A nanobody against a crAss001_48 related protein from Aeromonas salmonicida

The starting design was a 124-residue nanobody that sat with all three CDR loops against a largely helical target. Every structure and every change in binding described here came from prediction, not measurement.

Target sequence: MSDQHIERMRKEHAELCDRLSKLNAFITTDTFGNLAIDEQNRMKRQLVAMREYADMLEARLAAVEEFRAA

Starting nanobody, numbered sequentially along the chain: QVKLEESGGGLVQAGGSLRLSCAASERTVNLLNPAWFRQAPGAEREFVAVISRNGRRTYYADSVKGRFTISRDNAKVTVYLQMNNLKREDTAVYFCAVLWNWFEARDSEKYDYWGQGTQVTVSS

Predicted structure:
């Protein structure tokens, strides 16, 4: 993989983590609780899918990049 | 509201062992990467160990590598730190914390939730 490709994956992964945190925070709100139950279930399934995608990006990055200081 | 509660600290002789636990109040903590930090009096909070959300990766500070083991039990929503061969320099308040981005795990400012800490004291 090229350095440009790795950098794009790092950015994608960081943005996904940010979106994960925001979706998770929204799921805890009264506003979420007032949505139709089917929409609540879809968003919870979306969270699971996003978590799995983040795990895969982490694995791909860890394979080509040593863990180091933030 | 997410709460993290550490337990298992105490007084132990050098060369001894302790196991710390960190219980989380919400199952959503299973989506984050848990870590342990420690802080000795007058020192900055220092990274100890982190485990990935899926449990497949761990990383340790050099000072504890080979002596400490981080683990997690998602069914109990609990994180552990097994500390073996303890030394006087391991004396500190130990904090558990969780973050979303694995690659930022050594940066204490990137953590979303923190416990209140448990004291570990290693005597000669």
């Amino acid at each position: 993989m090229s350095d440009q490709h790795i950098e794009r994956m790092r950015k994608e992964h960081a943005e996904l983590c940010d979106r994960l945190s925001k979706l998770n925070a929204f799921i805890t709100t009264d506003t979420f609780g007032n949505l139709a139950i089917d929409e609540q279930n879809r968003m919870k399934r979306q969270l699971v899918a996003m978590r799995e995608y983040a795990d895969m990006l982490e694995a791909r990055l860890a394979a080509v990049e040593e863990f180091r200081a933030a | 509201q997410v709460k993290l509660e550490e337990s298992g600290g105490g007084l132990v002789q050098a060369g001894g062992s302790l196991r710390l636990s960190c219980a989380a109040s919400e199952r959503t903590v299973n989506l984050l990467n848990p870590a342990w930090f420690r802080q000795a009096p007058g020192a900055e909070r220092e990274f100890v160990a982190v485990i990935s959300r899926n449990g497949r990766r761990t990383y340790y500070a050099d000072s504890v590598k080979g002596r400490f083991t981080i683990s997690r039990d998602n069914a109990k929503v609990t994180v552990y730190l097994q500390m073996n061969n303890l030394k006087r320099e391991d004396t500190a308040v130990y904090f558990c914390a969780v973050l979303w981005n694995w690659f930022e795990a050594r940066d204490s400012e990137k953590y979303d939730y923190w416990g209140q800490g448990t004291q570990v004291t290693v005597s000669s």

CDR3 lay across the target's His13, Cys17, Leu20, Ser21 and Asn24 and reached Glu58, Leu61 and Phe67. CDR1 met the target's Asn24, Leu47 and Arg51, while CDR2 faced its acidic Asp55 and Glu58. Below, swapped residues are always the binder's, and the partners they touch are the target's.

The first mutant combined Leu32 to Phe in CDR1 with Phe103 to Leu in CDR3. Leu32 had no steady partner, whereas Phe103 packed against His13, Glu58 and Leu61. In the model, the pair seemed highly unfavorable to binding. No reliable pose emerged, so neither swap could be singled out.

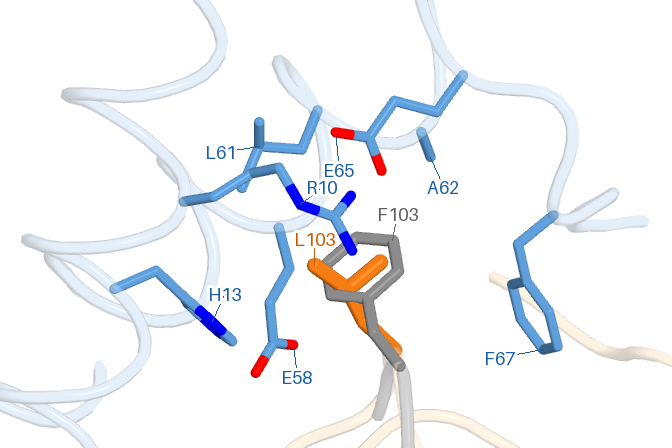
Phe103 to Leu near the target's His13, Glu58 and Leu61, with the old side chain gray, the new one orange and target residues blue. The close-ups each come from a single predicted structure, whose polar contacts are dashed; the text goes by what most predictions agree on, which may be fewer bonds.

Next came Arg57 to Ile in CDR2, with Trp102 to Arg, Phe103 to Leu and Glu104 to Lys in CDR3. Arg57 had a salt bridge to Glu58, both aromatics packed on that same glutamate, and Glu104 had no steady contact. The predicted effect was strongly unfavorable. The binder could not be placed confidently, perhaps because so much around Glu58 changed at once.

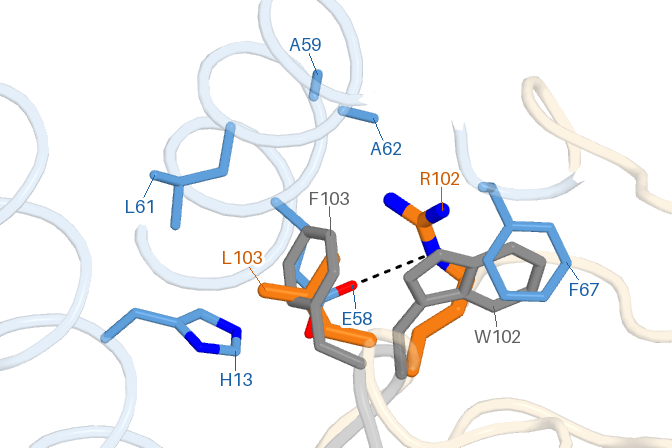
Phe103 to Leu and Trp102 to Arg near the target's His13, Glu58, Leu61 and Phe67.

Thr28 to Asn in CDR1 was paired with Tyr59 to Lys in CDR2. The threonine had rested on Asn24 and the tyrosine on Phe67. These swaps were expected to raise affinity, and the mutant became the working design. Asn28 added a hydrogen bond to Asn24, a natural pairing of amides that may explain the gain, though neither swap was tested alone. Lys59 had no steady partner, and CDR3 let go of Phe67 while Phe103 picked up Arg10.

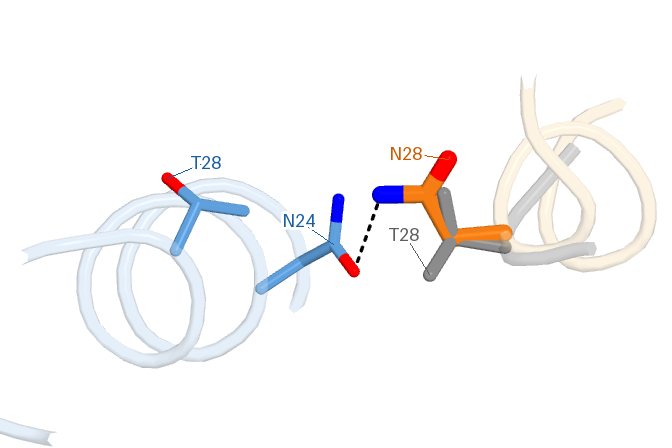
Thr28 to Asn beside the target's Asn24 and Thr28.

Arg57 to Asn, on its own, changed the residue that was salt-bridged to Glu58. The modelled interaction suffered badly. Asn57 made no steady contact, presumably lacking both the reach and the positive charge to engage the glutamate.

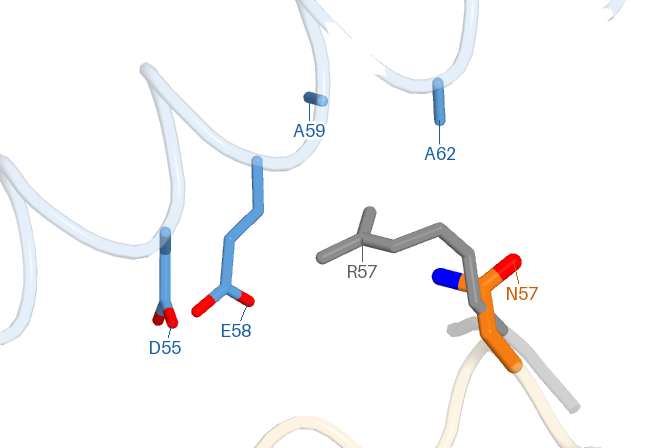
Arg57 to Asn near the target's Asp55, Glu58, Ala59 and Ala62.

Another mutant joined Asn28 to Gln with Phe103 to Gln. Asn28 had bonded to and packed on Asn24, and Phe103 had touched Arg10, His13, Glu58 and Leu61. The predicted advantage went to the working design. Gln28 kept the hydrogen bond without the packing, and Gln103 retained only Leu61, suggesting that a flexible amide covered this patch less well than a ring.

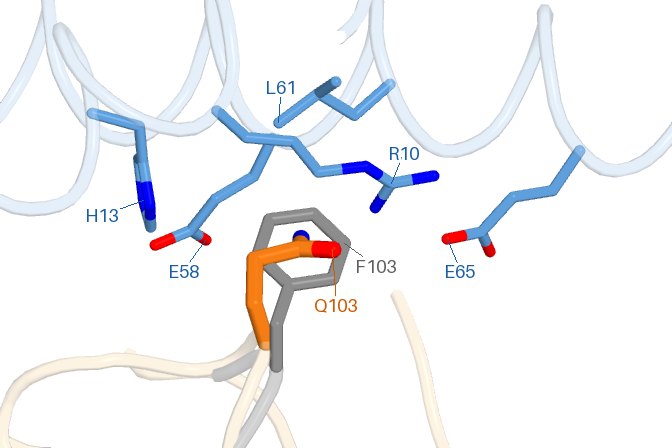
Phe103 to Gln among the target's Arg10, His13, Glu58 and Leu61.

Asn101 to Asp put a charge on a CDR3 residue that only grazed His13, Ala14 and Cys17. After this swap, computed affinity was about the same, and the working design stood. Asp101 packed on Cys17, and both it and the binder's Glu104 formed salt bridges to Arg10. Exposed ion pairs often barely repay the cost of shedding water, which may have been the case here.

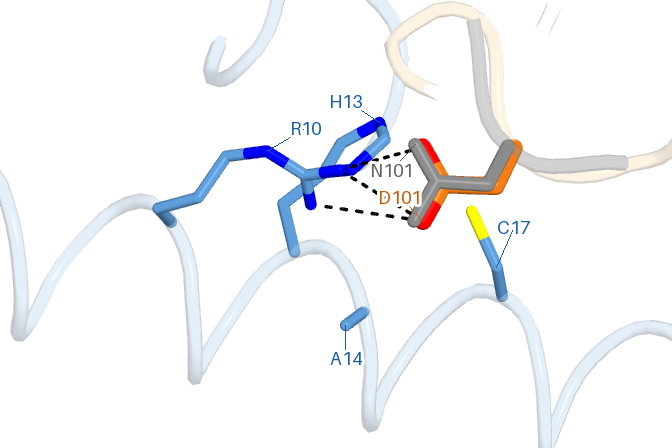
Asn101 to Asp near the target's Arg10, His13, Ala14 and Cys17.

Arg53 to His altered a CDR2 residue that packed on Arg51 and Asp55 and made salt bridges to Asp55 and Glu58. In the working design this swap seemed favorable to predicted binding, and it was kept. His53 preserved the packing and hydrogen-bonded to Asp55, possibly sitting more comfortably than a cation beside the target's Arg51. Elsewhere, Leu31 gained a backbone hydrogen bond to Arg51, Trp100 reached Cys17 and Asp112 bonded to Ser21, while the binder's Asn28, Asn54 and Arg57 lost packing. The benefit may have come partly from this resettling.

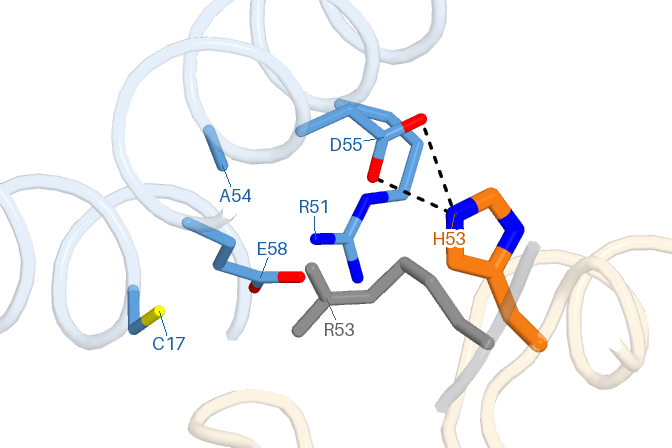
Arg53 to His near the target's Arg51, Asp55 and Glu58.

The next mutant carried Asn28 to Pro, Asn54 to Gln, Asn101 to Leu and Tyr113 to Asn. Asn28 had bonded to Asn24 and Asn101 had packed on Cys17, while the other two only brushed the target. The computed effect on binding was severely unfavorable. There was no trustworthy pose to inspect, although proline could not have supplied the amide's hydrogen bond.

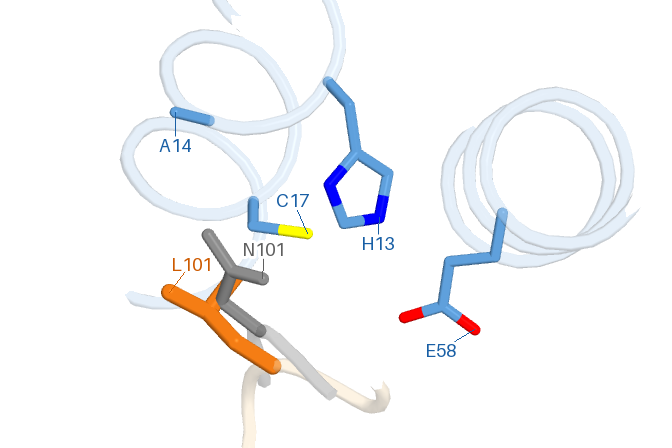
Asn101 to Leu near the target's His13, Ala14 and Cys17.

His53 to Ile came with Trp100 to Ser. The histidine had bonded to Asp55, and the CDR3 tryptophan had spread over Cys17, Leu20, Ser21 and Asn24. The pair was expected to lower affinity sharply. Ile53 touched only Arg51. Ser100 found hydrogen bonds to Ser21, Arg51 and the Cys17 backbone, but these apparently could not make up for losing the broad ring and the Asp55 bond together.

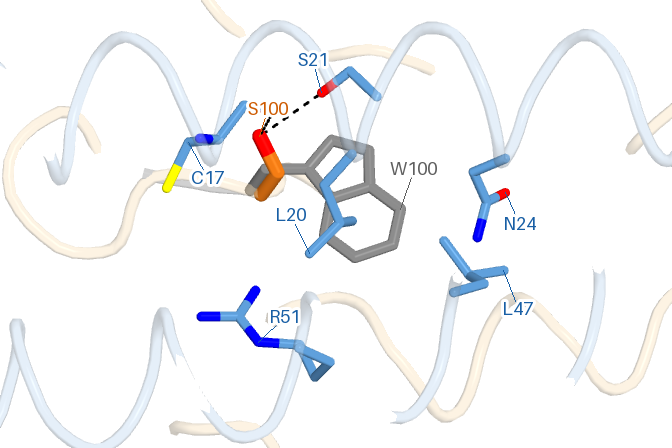
Trp100 to Ser among the target's Cys17, Leu20, Ser21 and Asn24.

Pro34 to Ala, Arg57 to Lys, Asn101 to Asp and Glu104 to Ala were then made together. Pro34 in CDR1 and Glu104 had no steady partners, Arg57 by now only skimmed Glu58, Ala59 and Ala62, and Asn101 lay on Cys17. The modelled interaction benefited, and all four swaps entered the working design. Lys57 restored a salt bridge to Glu58, Asp101 stayed on Cys17, and neither alanine engaged the target. The bridge was a plausible cause, but it was not isolated.

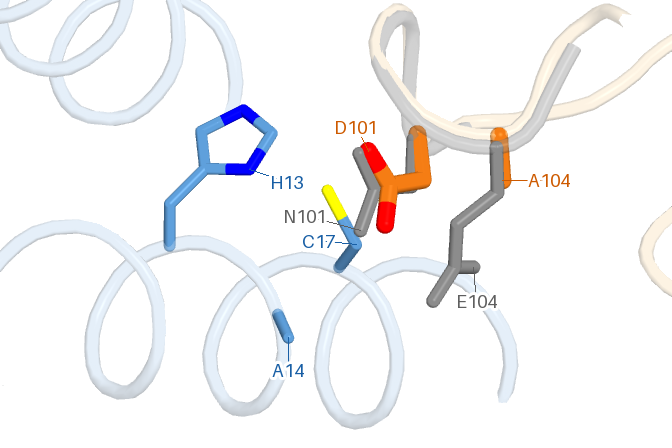
Asn101 to Asp and Glu104 to Ala near the target's His13, Ala14 and Cys17.

Leu31 to Phe and Phe103 to Trp enlarged two contact residues. Leu31 in CDR1 had packed on Leu47 and Arg51, and Phe103 on His13, Glu58 and Leu61. Predicted binding favored the working design. All those contacts survived and Phe31 added Val48, so the contacts did not explain the loss.

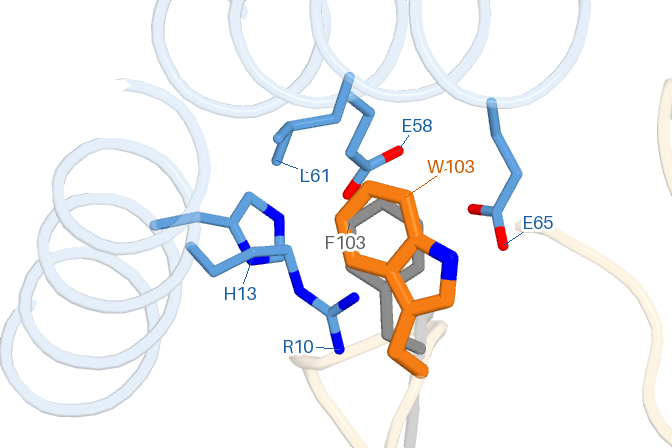
Phe103 to Trp among the target's His13, Glu58 and Leu61.

His53 to Asn was combined with Phe103 to Leu, changing both the bonding partner of Asp55 and the ring against His13, Glu58 and Leu61. Afterward, computed affinity was lower. Asn53 hardly reached Arg51 or Asp55, and Leu103 kept only His13. Both were probably too small, despite new contacts from Trp100 to Arg51 and Trp102 to Glu58.

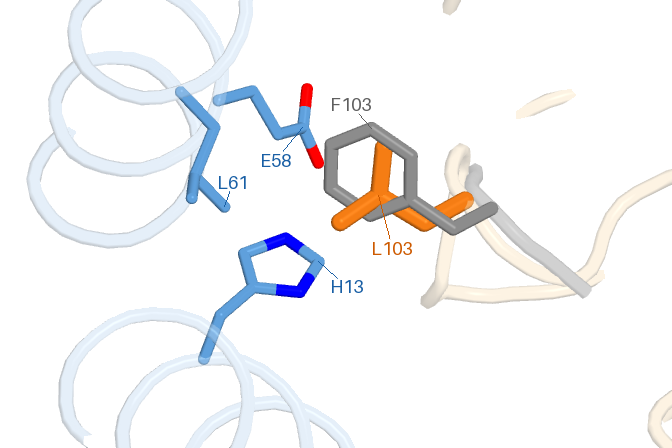
Phe103 to Leu beside the target's His13, Glu58 and Leu61.

Phe103 to Tyr added a hydroxyl to that same ring. It seemed inconsequential for predicted binding and was not adopted. Tyr103 held His13, Glu58 and Leu61 and also touched Arg10, suggesting that the six-membered ring did the work.

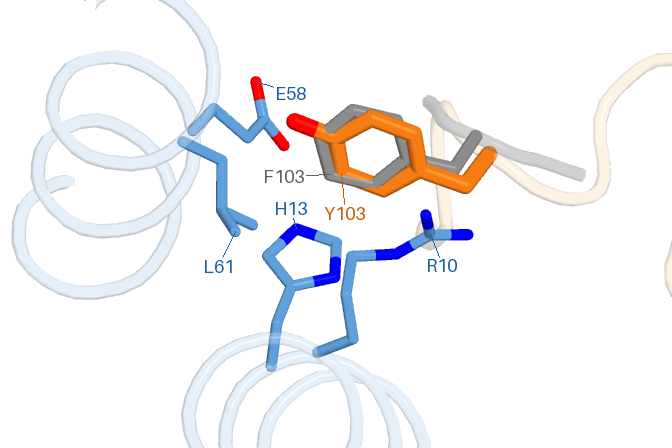
Phe103 to Tyr among the target's Arg10, His13, Glu58 and Leu61.

Leu32 to Val, Trp100 to Tyr, Asp101 to Trp and Asp112 to Ser followed. Leu32 had grazed Asn24, Trp100 had stretched from Cys17 to Leu47, Asp101 had touched Cys17, and Asp112 in CDR3 had bonded to Ser21. The predicted effect was heavily unfavorable. No dependable pose was found, perhaps because so many contacts along one target helix were disturbed.

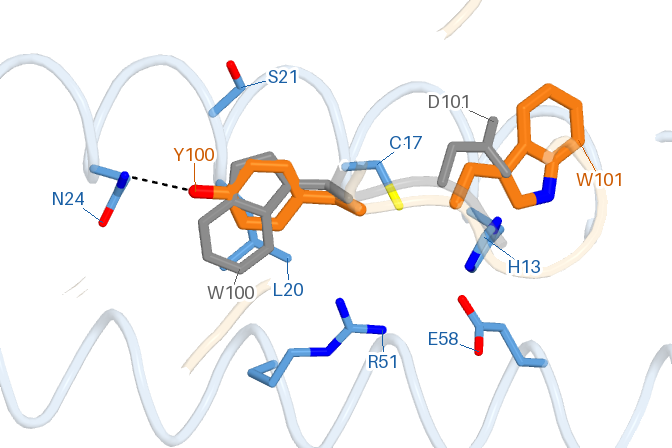
Trp100 to Tyr and Asp101 to Trp near the target's Cys17, Leu20, Ser21 and Asn24.

Leu31 to Ile changed only the branching of a residue that packed on Leu47 and Arg51 and bonded to the latter through its backbone. The swap was expected to reduce affinity. Ile31 had the same contacts, leaving the cause unclear, though branching nearer the backbone may have fitted less well.

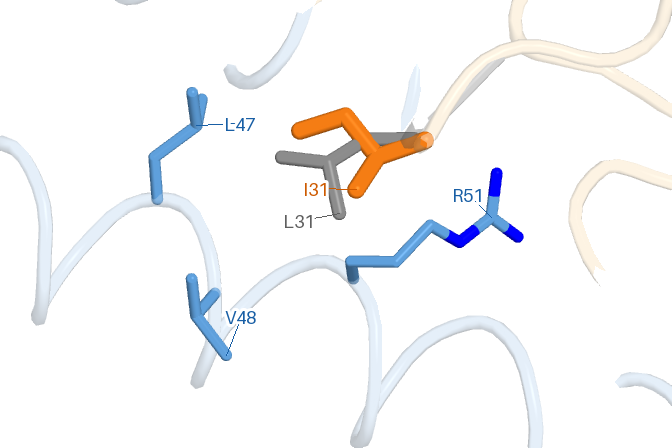
Leu31 to Ile beside the target's Leu47, Val48 and Arg51.

Asp101 to Tyr went in with Trp102 to Tyr. Asp101 had rested on Cys17, while Trp102 only brushed His13 and Glu58. The computed interaction suffered greatly. Tyr101 packed on Ala14 and Cys17, and Tyr102 still grazed Glu58. These modest differences did not account for the drop, and a change in the loop's own packing was one possibility.

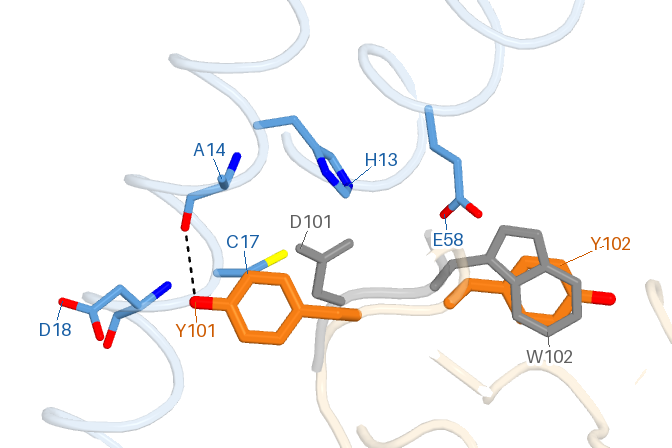
Asp101 to Tyr and Trp102 to Tyr near the target's Ala14, Cys17 and Glu58.

Asn33 to Trp in CDR1 accompanied Asp101 to Leu. The asparagine had lightly touched Arg51, and the aspartate had packed on Cys17. The working design had a large predicted advantage. The mutant had no convincing pose, and either of the bulkier, greasier residues might have been responsible.

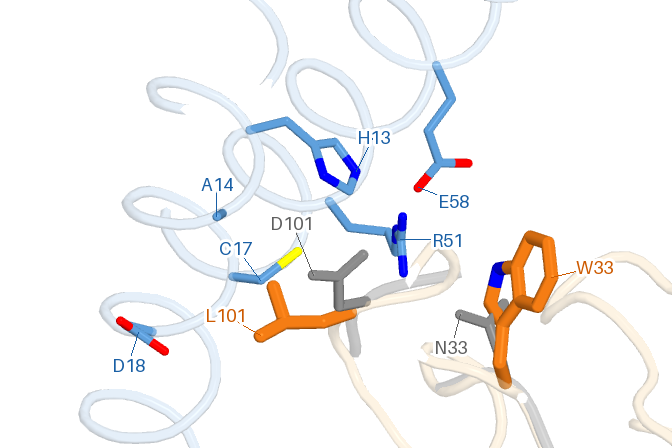
Asp101 to Leu and Asn33 to Trp, laid onto the earlier design's pose, near the target's Cys17 and Arg51.

His53 to Trp was paired with Asp112 to Ala. The old residues had hydrogen-bonded to Asp55 and Ser21, respectively. After these swaps, predicted affinity was lower. Trp53 kept the histidine's contacts, whereas Ala112 lost Ser21. That missing bond was a likely contributor, though the larger ring could not be cleared of blame.

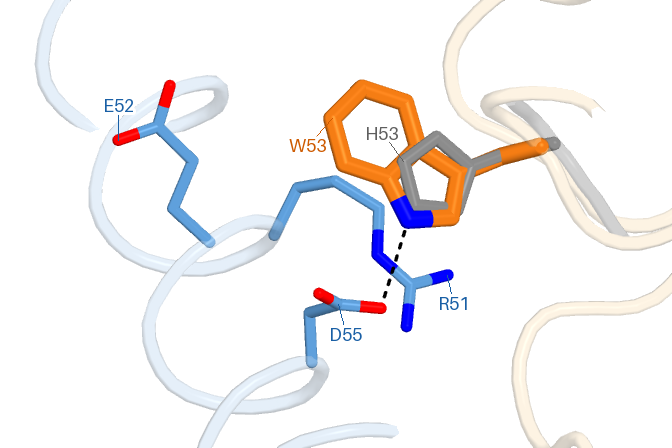
His53 to Trp near the target's Arg51, Glu52 and Asp55.

The best design overall therefore carried Thr28 to Asn, Pro34 to Ala, Arg53 to His, Arg57 to Lys, Tyr59 to Lys, Asn101 to Asp and Glu104 to Ala. It was predicted to bind far better than the start, with a confidently modelled interface.

Final nanobody: QVKLEESGGGLVQAGGSLRLSCAASERNVNLLNAAWFRQAPGAEREFVAVISHNGRKTKYADSVKGRFTISRDNAKVTVYLQMNNLKREDTAVYFCAVLWDWFAARDSEKYDYWGQGTQVTVSS

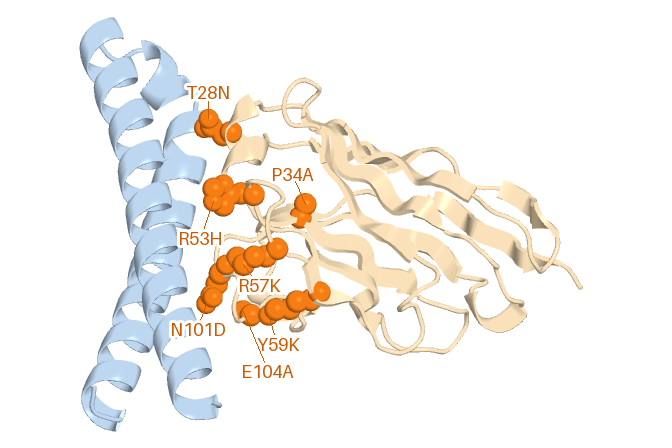
The final complex, with the target pale blue, the binder pale orange and side chains that differ from the start as orange spheres.

The predictions favored three packing anchors in the binder: Trp100 across the target's Cys17, Leu20, Ser21, Asn24 and Leu47, Phe or Tyr at 103 against His13, Glu58 and Leu61, and Leu31 on Leu47 and Arg51. Around these they favored polar partners, namely Asn28 for the target's Asn24, His53 for Asp55, a long positive side chain at 57 for Glu58, and Asp112 for Ser21, with a small Asn or Asp at 101 beside Cys17. Contact with the target's Phe67 appeared dispensable, and salt bridges to its Arg10 brought no evident gain. The models argued against Ile at 31 and a short neutral residue at 57. Less firmly, since those swaps came in combinations, they disfavored shrinking Trp100, losing the ring at 103 and putting bulky hydrophobic residues at 101.